# Reshaping a Nanobody Surface Against a HutD-Family Protein

The target is a HutD-family protein from unclassified Xanthomonadaceae.

Target sequence: MSDEIQIVRFAQTTRQRWRNDGGWTREIARHGDADEWHWRLSLAEVEQDGAFSLFPGIEREIVLLSGAGMAFEFADGERAMLTPESPRLRFDGGRKLHSRLLAGATTDFNLMWSPAHYRTQMWLRPLVGASTLFAAPPQTWVLHMISGTAQLQDADNQQLHTGDTLVLRGGQCRSRQRLEATGSAIVICLEAQD

Starting nanobody, numbered sequentially along the chain as shown: EVQLQESGGGLVQAGGSLRLSCAASGSTSGIYAMGWYRQAPGKQREVVAVIWSSGDTFYVDSVKGRFTISRDNAKNTVYLQMNSLKPEDTAVYYCNVKIGSGKGRYEWGKGTLVTVSS

Backbone model:
Amino acid sequence: MSDEIQIVRFAQTTRQRWRNDGGWTREIARHGDADEWHWRLSLAEVEQDGAFSLFPGIEREIVLLSGAGMAFEFADGERAMLTPESPRLRFDGGRKLHSRLLAGATTDFNLMWSPAHYRTQMWLRPLVGASTLFAAPPQTWVLHMISGTAQLQDADNQQLHTGDTLVLRGGQCRSRQRLEATGSAIVICLEAQD
Amino acid sequence: EVQLQESGGGLVQAGGSLRLSCAASGSTSGIYAMGWYRQAPGKQREVVAVIWSSGDTFYVDSVKGRFTISRDNAKNTVYLQMNSLKPEDTAVYYCNVKIGSGKGRYEWGKGTLVTVSS
């Protein structure tokens, strides 16, 4: 595999228990300096009501993967929800919030990034048949499998399954990944900015 | 340990109204939240409305302004007043209670069918 491609298998990730014992986090990938990441991907299992960790200076987007969802209340009284009908929410990671589970535990995909260093776009996409990802510098593209499978035709026909993640970087020139897939995925463009 | 009995479902014309009731019995101390959820054929069960012990309420956007959740604490009963019903509201409606805050424990009713004809 070239340095422009990274495949993270769900089975390779390690769960870390929250200090408050309310859930688990699995880090998928991060990018930045050794002690200062500029973007980070993770999976969370939320098992009880409670506060989220604060990340000052960081933007956050959450996608509900399973469960009935959560109601959010921010410290200023603003409310939002994350449900199967409205499964994604973007917010400032430095905002204090309290979440309440609607009916049991959830699993969630988290994108976090420094807006000083990156712009992001996210799509929830059905995947049916052939497609091609291109990553032109300074872009990084992410494909996270929600359901189904994807065969990576430019990476020795390796298959991605539910929970697996592809990171495609636009190194010194445009990178390409052709894929044959059936299912659904989160697709993210992370673009470095000066 | 907590048993839930839904009632009030049925067939109604579009634009009509129904009132669902869900009575909780058994070990009902510690009810933290009560709610209504629905499941249309071929779809996942979805939240409709929740009422917490504080009196706070939450509604999914598709029912705001048309549905009202309320509770009678003396009877351990939650209600859903459904006005201006649409064919898209057709589903089995389930009552749910959460016992205890935090992680808690959830109990579900068996459901009551609401059919809205055009």

Each effect below comes from comparing how a structure prediction model rates the modelled interfaces, so structures and outcomes alike are computed, not measured.

## 1. Y106L

With the starting design as the template, the first substitution replaces Y106, in CDR3, with leucine. The variant is a far poorer predicted binder, and the template stays as it is. Y106 lies against the target's A103 and G104, and its side chain hydrogen-bonds to the backbone of G104. For L106 the model settles on no reliable placement. A likely reason is that leucine, though hydrophobic, has no polar group to replace that hydrogen bond.

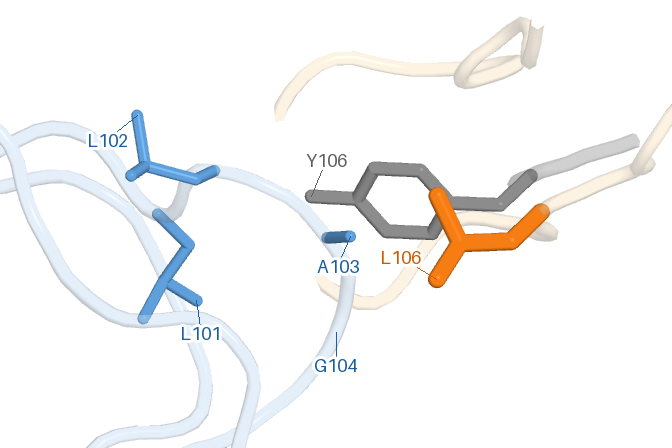
Y106L in close-up, with the old side chain gray, the new one orange, and target residues L101, L102, A103 and G104 blue. Throughout, dashed lines are the polar contacts of just the one model drawn; the text counts only contacts that most of the models share.

## 2. Y32D

This step changes Y32, in CDR1, to aspartate. Predicted binding is essentially unchanged, so the template is kept. Y32 makes only light contact with the target's D49 and R100, while D32 ends up near D49, a residue of the same charge. Perhaps the tyrosine contributes too little here for its loss to matter.

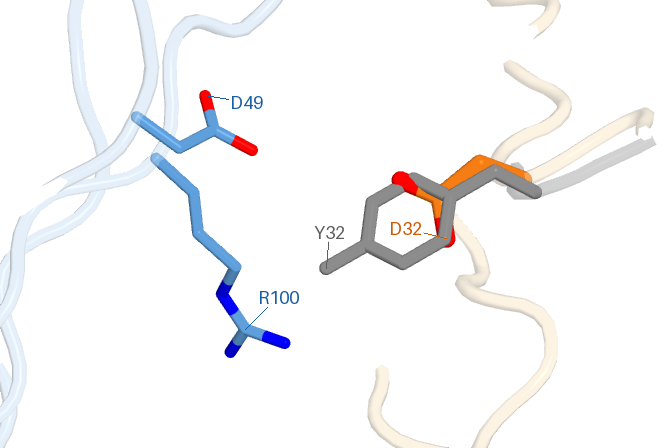
Y32D in close-up, with target residues D49 and R100.

## 3. K103H

Here K103, in CDR3, becomes histidine. Predicted affinity is far lower, and the template carries on without the change. The contacts don't explain so large a drop: K103 only grazes the target's E47 and Q48, and the model gives H103 no dependable position to compare.

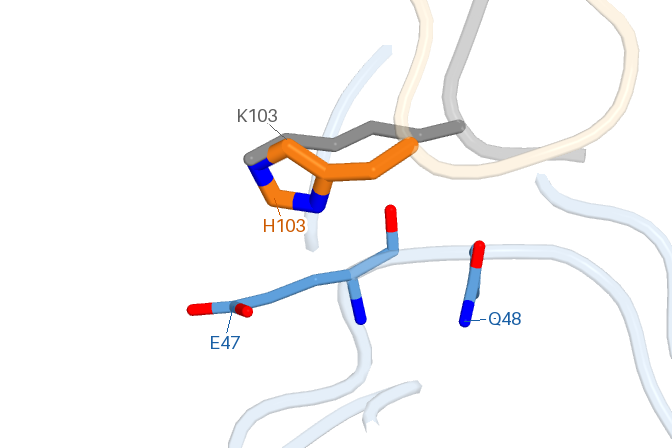
K103H in close-up, with target residues E47 and Q48.

## 4. K98R and Y106H

Two CDR3 substitutions arrive together, K98R and Y106H. The pair is predicted to weaken binding greatly, and neither is kept. In the template, K98 forms a salt bridge with the target's D49, and Y106 holds its place on A103 and G104. The modelled pose of the variant is too uncertain to show what replaces these contacts. Arginine keeps the positive charge, so the loss of the tyrosine may matter more, but the pair cannot separate the two effects.

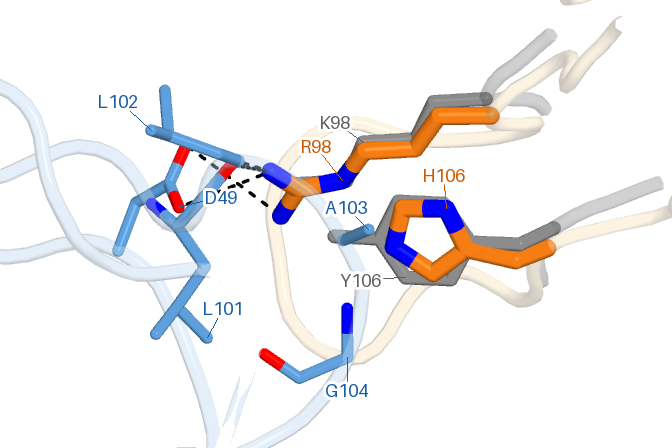
K98R and Y106H in close-up, with target residues D49, L101, L102, A103 and G104.

## 5. W52D and F58I

This step pairs two CDR2 substitutions, W52D and F58I. The result is a poorer predicted binder, and the template stands. W52 rests against the target's R100, and F58 covers A71 and M81. Neither new side chain is placed with confidence. Both aromatic rings are gone, which probably leaves less surface against the target, though the share of each substitution is unknown.

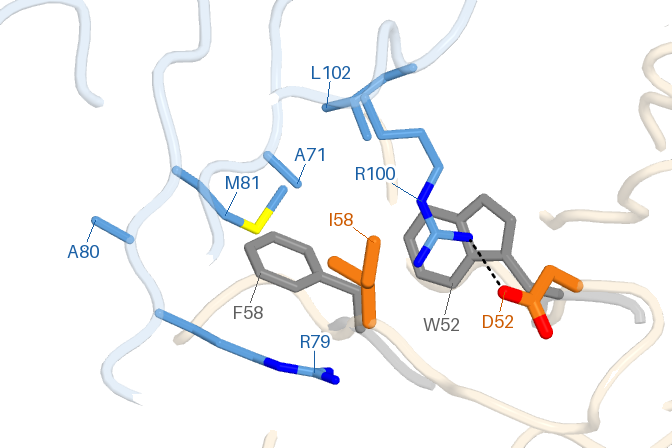
W52D and F58I in close-up, with target residues A71, R79, A80, M81, R100 and L102.

## 6. K98Y and Y106N

K98 and Y106 change together again, this time to tyrosine and asparagine. Predicted binding is much weaker, and the template does not move. The template's salt bridge from K98 to the target's D49 has no equivalent in an uncharged tyrosine, which may be part of the cost. Asparagine is also much smaller than the tyrosine that sits on A103 and G104. No trustworthy pose exists for the variant, and the two effects stay entangled.

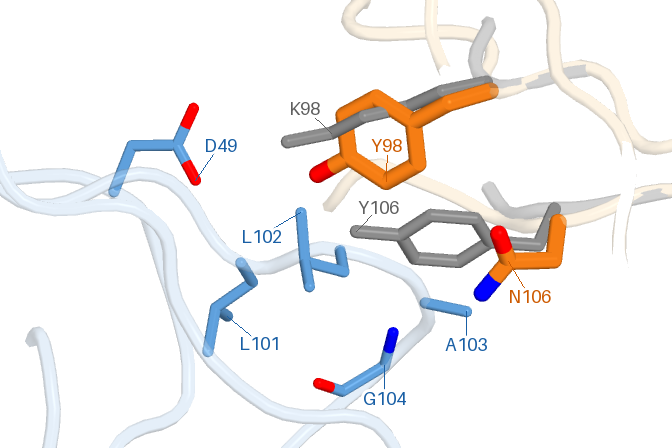
K98Y and Y106N laid onto the earlier design's pose, with target residues D49, L101, L102, A103 and G104.

## 7. Y32W and D56R

The next pair is Y32W in CDR1 and D56R in CDR2. Predicted binding is sharply reduced, so both are dropped. D56 forms salt bridges with the target's R79 and R100, although it also sits near the like-charged E73. Putting arginine there reverses the charge and would probably repel the two target arginines. Y32 has only slight contact to lose, but the tryptophan's part remains untested, and the variant's own contacts cannot be read reliably.

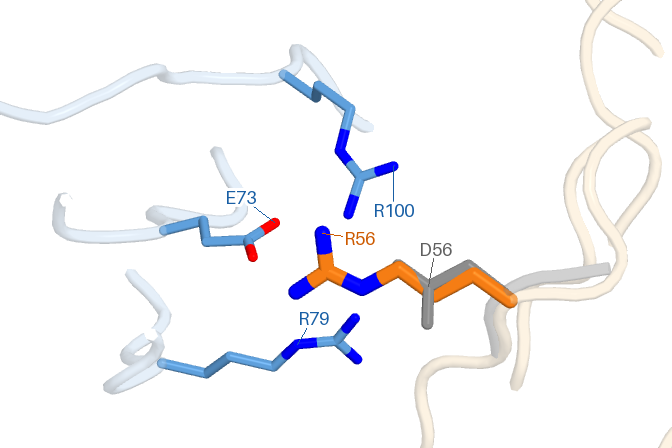
D56R laid onto the earlier design's pose, with target residues E73, R79 and R100.

## 8. N96D and K98R

Both substitutions in this step, N96D and K98R, fall in CDR3. Together they make a far poorer predicted binder, and the template remains. N96 lightly touches the target's L102, while K98 pairs with D49. One possible reason is that a new negative charge at 96 is unwelcome near hydrophobic L102, but K98R came with it, and the model offers no firm pose for either.

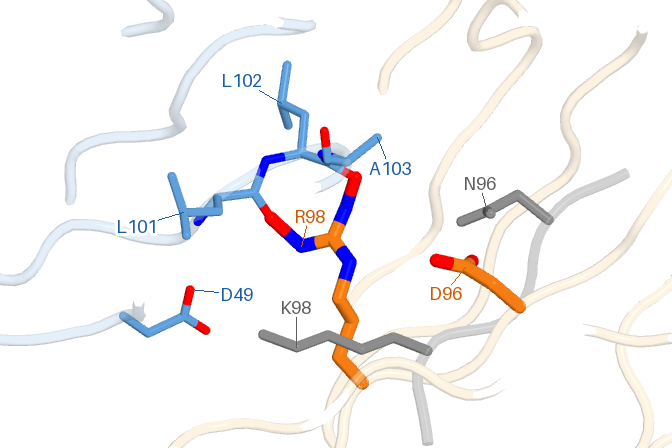
N96D and K98R in close-up, with target residues D49, L101, L102 and A103.

## 9. A33M

A single CDR1 substitution turns A33 into methionine. Predicted affinity is far higher, and A33M joins the template. A33 makes no steady contact with the target, whereas M33 lies against L102. The longer hydrophobic side chain probably suits this leucine. Elsewhere, the backbone of S62 gains a hydrogen bond to the target's E85, and K103 gains a salt bridge with E47, despite also lying near the like-charged R17.

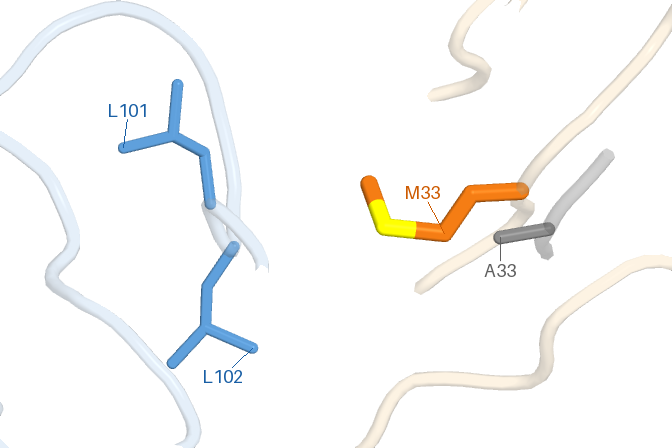
A33M in close-up, with target residues L101 and L102.

## 10. W52F and F58D

Two CDR2 positions change together on the new template: W52F and F58D. The pair is a better predicted binder, and both substitutions are carried forward. W52 had rested on the target's R100 and L102; F52 keeps R100 and adds A71. F58 had covered A71, M81 and L102; D58 keeps only M81 but forms a salt bridge with R79. An acidic side chain plausibly suits that arginine, though the pair does not show which substitution helps. Y32 also shifts, trading a hydrogen bond to D49 for one to R100.

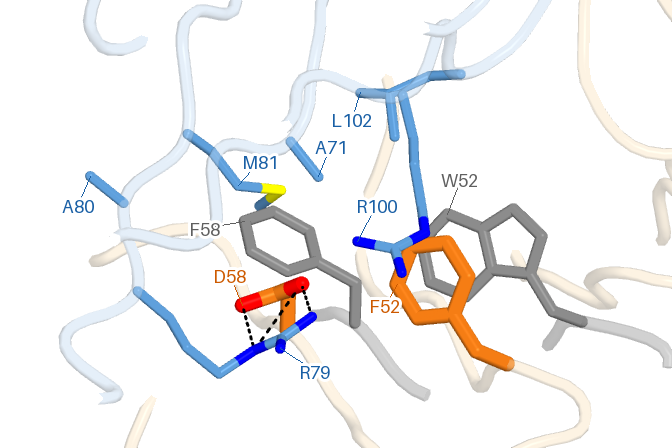
W52F and F58D in close-up, with target residues A71, R79, A80, M81, R100 and L102.

## 11. D56Q

D56, in CDR2, becomes glutamine. Predicted binding is about the same, so the template is retained. D56 forms a salt bridge with the target's R79 and lies against it, but also sits near E73. Q56 still touches R79 without the salt bridge, and F52 loses its contact with A71. Removing the charge may cancel out, giving up an attraction to R79 and a repulsion from E73.

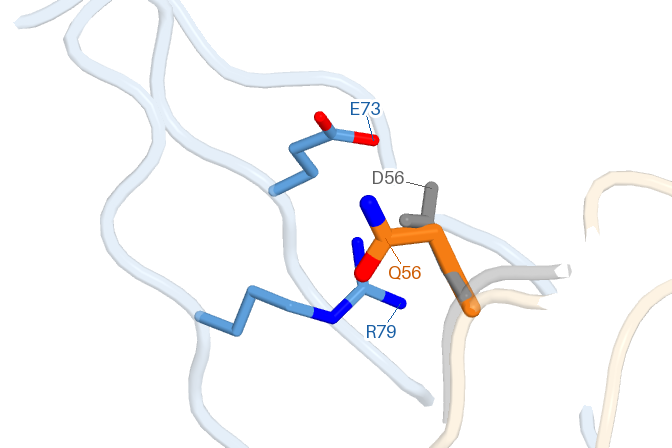
D56Q in close-up, with target residues E73 and R79.

## 12. K98G

This time K98 changes alone, to glycine. It is predicted to weaken binding greatly, and the template keeps its lysine. The side chain of K98 forms a salt bridge with the target's D49 and a hydrogen bond to the backbone of L101. Glycine has no side chain to make either, which probably accounts for much of the loss, even though the variant's pose is unreliable.

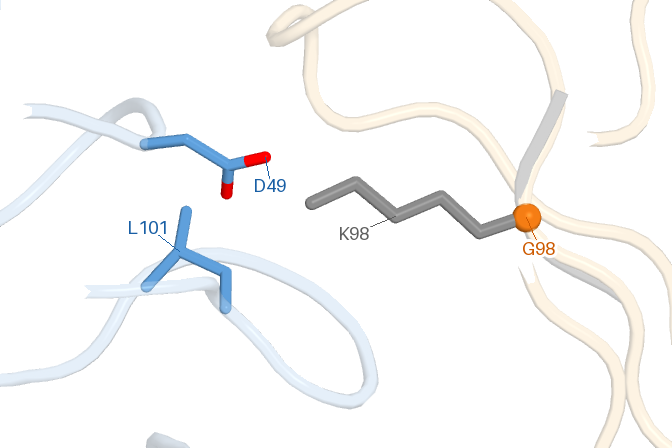
K98G laid onto the earlier design's pose, with target residues D49 and L101.

## 13. Y59G

At the end of CDR2, Y59 becomes glycine. Predicted affinity hardly moves, and the template stays. Both the tyrosine and the glycine only brush the target's M81, so there is probably little here to lose. F52 does give up its contact with A71, without a visible penalty.

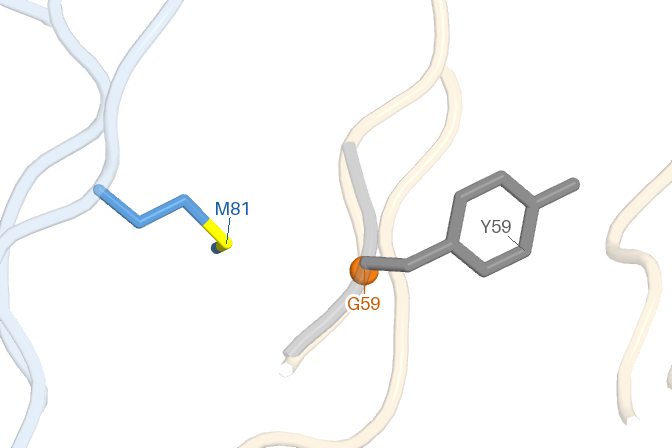
Y59G in close-up, with target residue M81.

## 14. M33W and F52D

This step alters two positions already changed once, with M33W in CDR1 and F52D in CDR2. Predicted binding is far weaker, and neither is adopted. On paper the new contacts look good: W33 covers the target's R100 and L102, and D52 forms a salt bridge with R100. But Y32 loses its hydrogen bond to R100, E46 leaves P84 for the neighborhood of like-charged E85, and D56 no longer lies against R79. The bulk of tryptophan may disturb its surroundings, though F52D could be equally responsible.

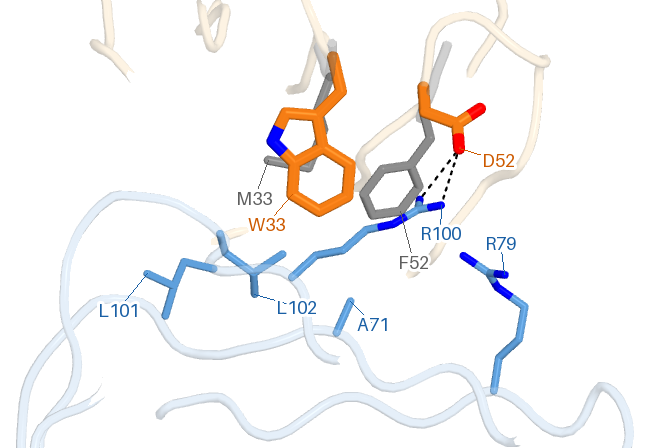
M33W and F52D in close-up, with target residues A71, R79, R100, L101 and L102.

## 15. N96F

N96, in CDR3, becomes phenylalanine. The variant is a poorer predicted binder, and the template is unchanged. Like the asparagine, F96 has only marginal contact with the target's L102. The losses lie elsewhere: Y37 and W108 both come away from A103, and E46 moves close to E85. The large ring may be crowding its neighbors.

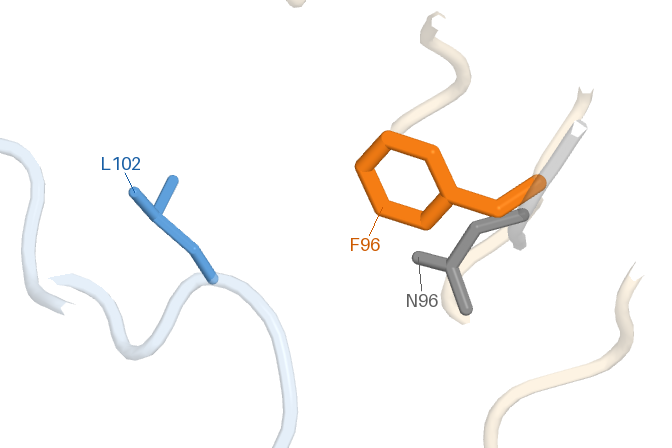
N96F in close-up, with target residue L102.

## 16. D58Y

The last substitution turns D58, in CDR2, into tyrosine. Predicted binding is about level with the template, which therefore stands. D58 has a salt bridge with the target's R79 and rests on M81. Y58 spreads over A71, R79, A80 and M81, and its side chain hydrogen-bonds to R100 and to the backbone of F72. Those gains may be offset by the lost salt bridge and by Y32's lost hydrogen bond to R100.

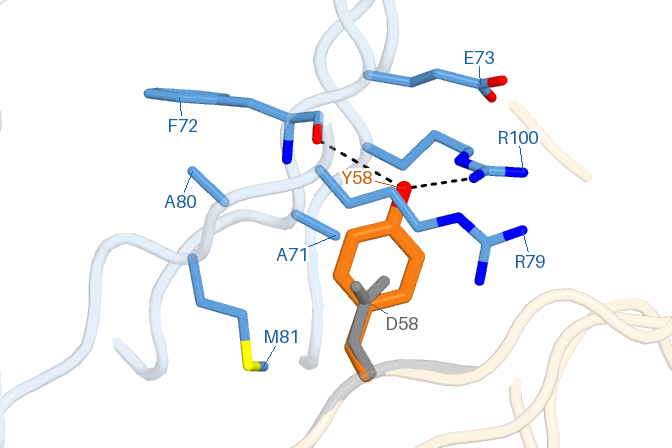
D58Y in close-up, with target residues A71, F72, E73, R79, A80, M81 and R100.

## The final design

The overall best is the template from step 10, carrying A33M, W52F and F58D; it is a far better predicted binder than the starting design.

Final sequence: EVQLQESGGGLVQAGGSLRLSCAASGSTSGIYMMGWYRQAPGKQREVVAVIFSSGDTDYVDSVKGRFTISRDNAKNTVYLQMNSLKPEDTAVYYCNVKIGSGKGRYEWGKGTLVTVSS

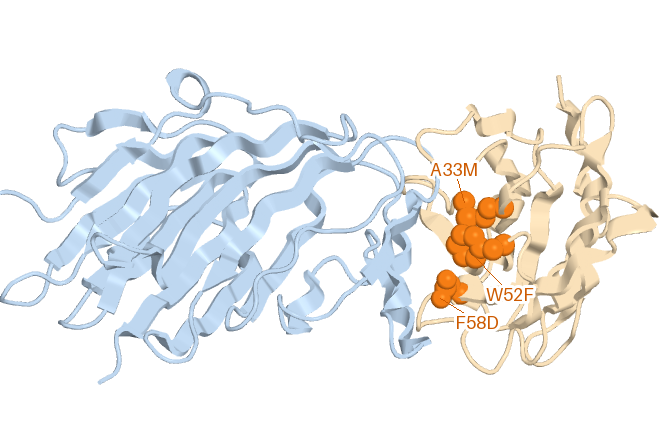
The whole final complex, with the target pale blue, the binder pale orange, and the side chains that differ from the start as orange spheres.

## What this target wants from a binder

The predictions favor a CDR3 that keeps two anchors. Position 106 needs tyrosine, an aromatic side chain that can also hydrogen-bond, against the target's A103 and G104; leucine alone fails badly there. Position 98 needs a side chain that can reach D49, and lysine does this; glycine alone is far poorer, while arginine was tried only in company. Position 96 is best left as a modest asparagine, and K103 is worth keeping, though its contacts don't say why.

In CDR1, position 33 favors a medium-sized hydrophobic side chain against L102. Methionine is a large predicted gain over alanine, while tryptophan fared badly alongside F52D.

CDR2 faces the target's basic R79 and R100. Phenylalanine at 52 and aspartate at 58 work as a pair, and tyrosine at 58 does about as well as the aspartate. Aspartate at 52 appeared only in losing pairs, so it is a doubtful choice. Position 56 accepts aspartate or neutral glutamine, but arginine there is best avoided, with the caution that it was tested only beside Y32W. Position 59 seems free to vary.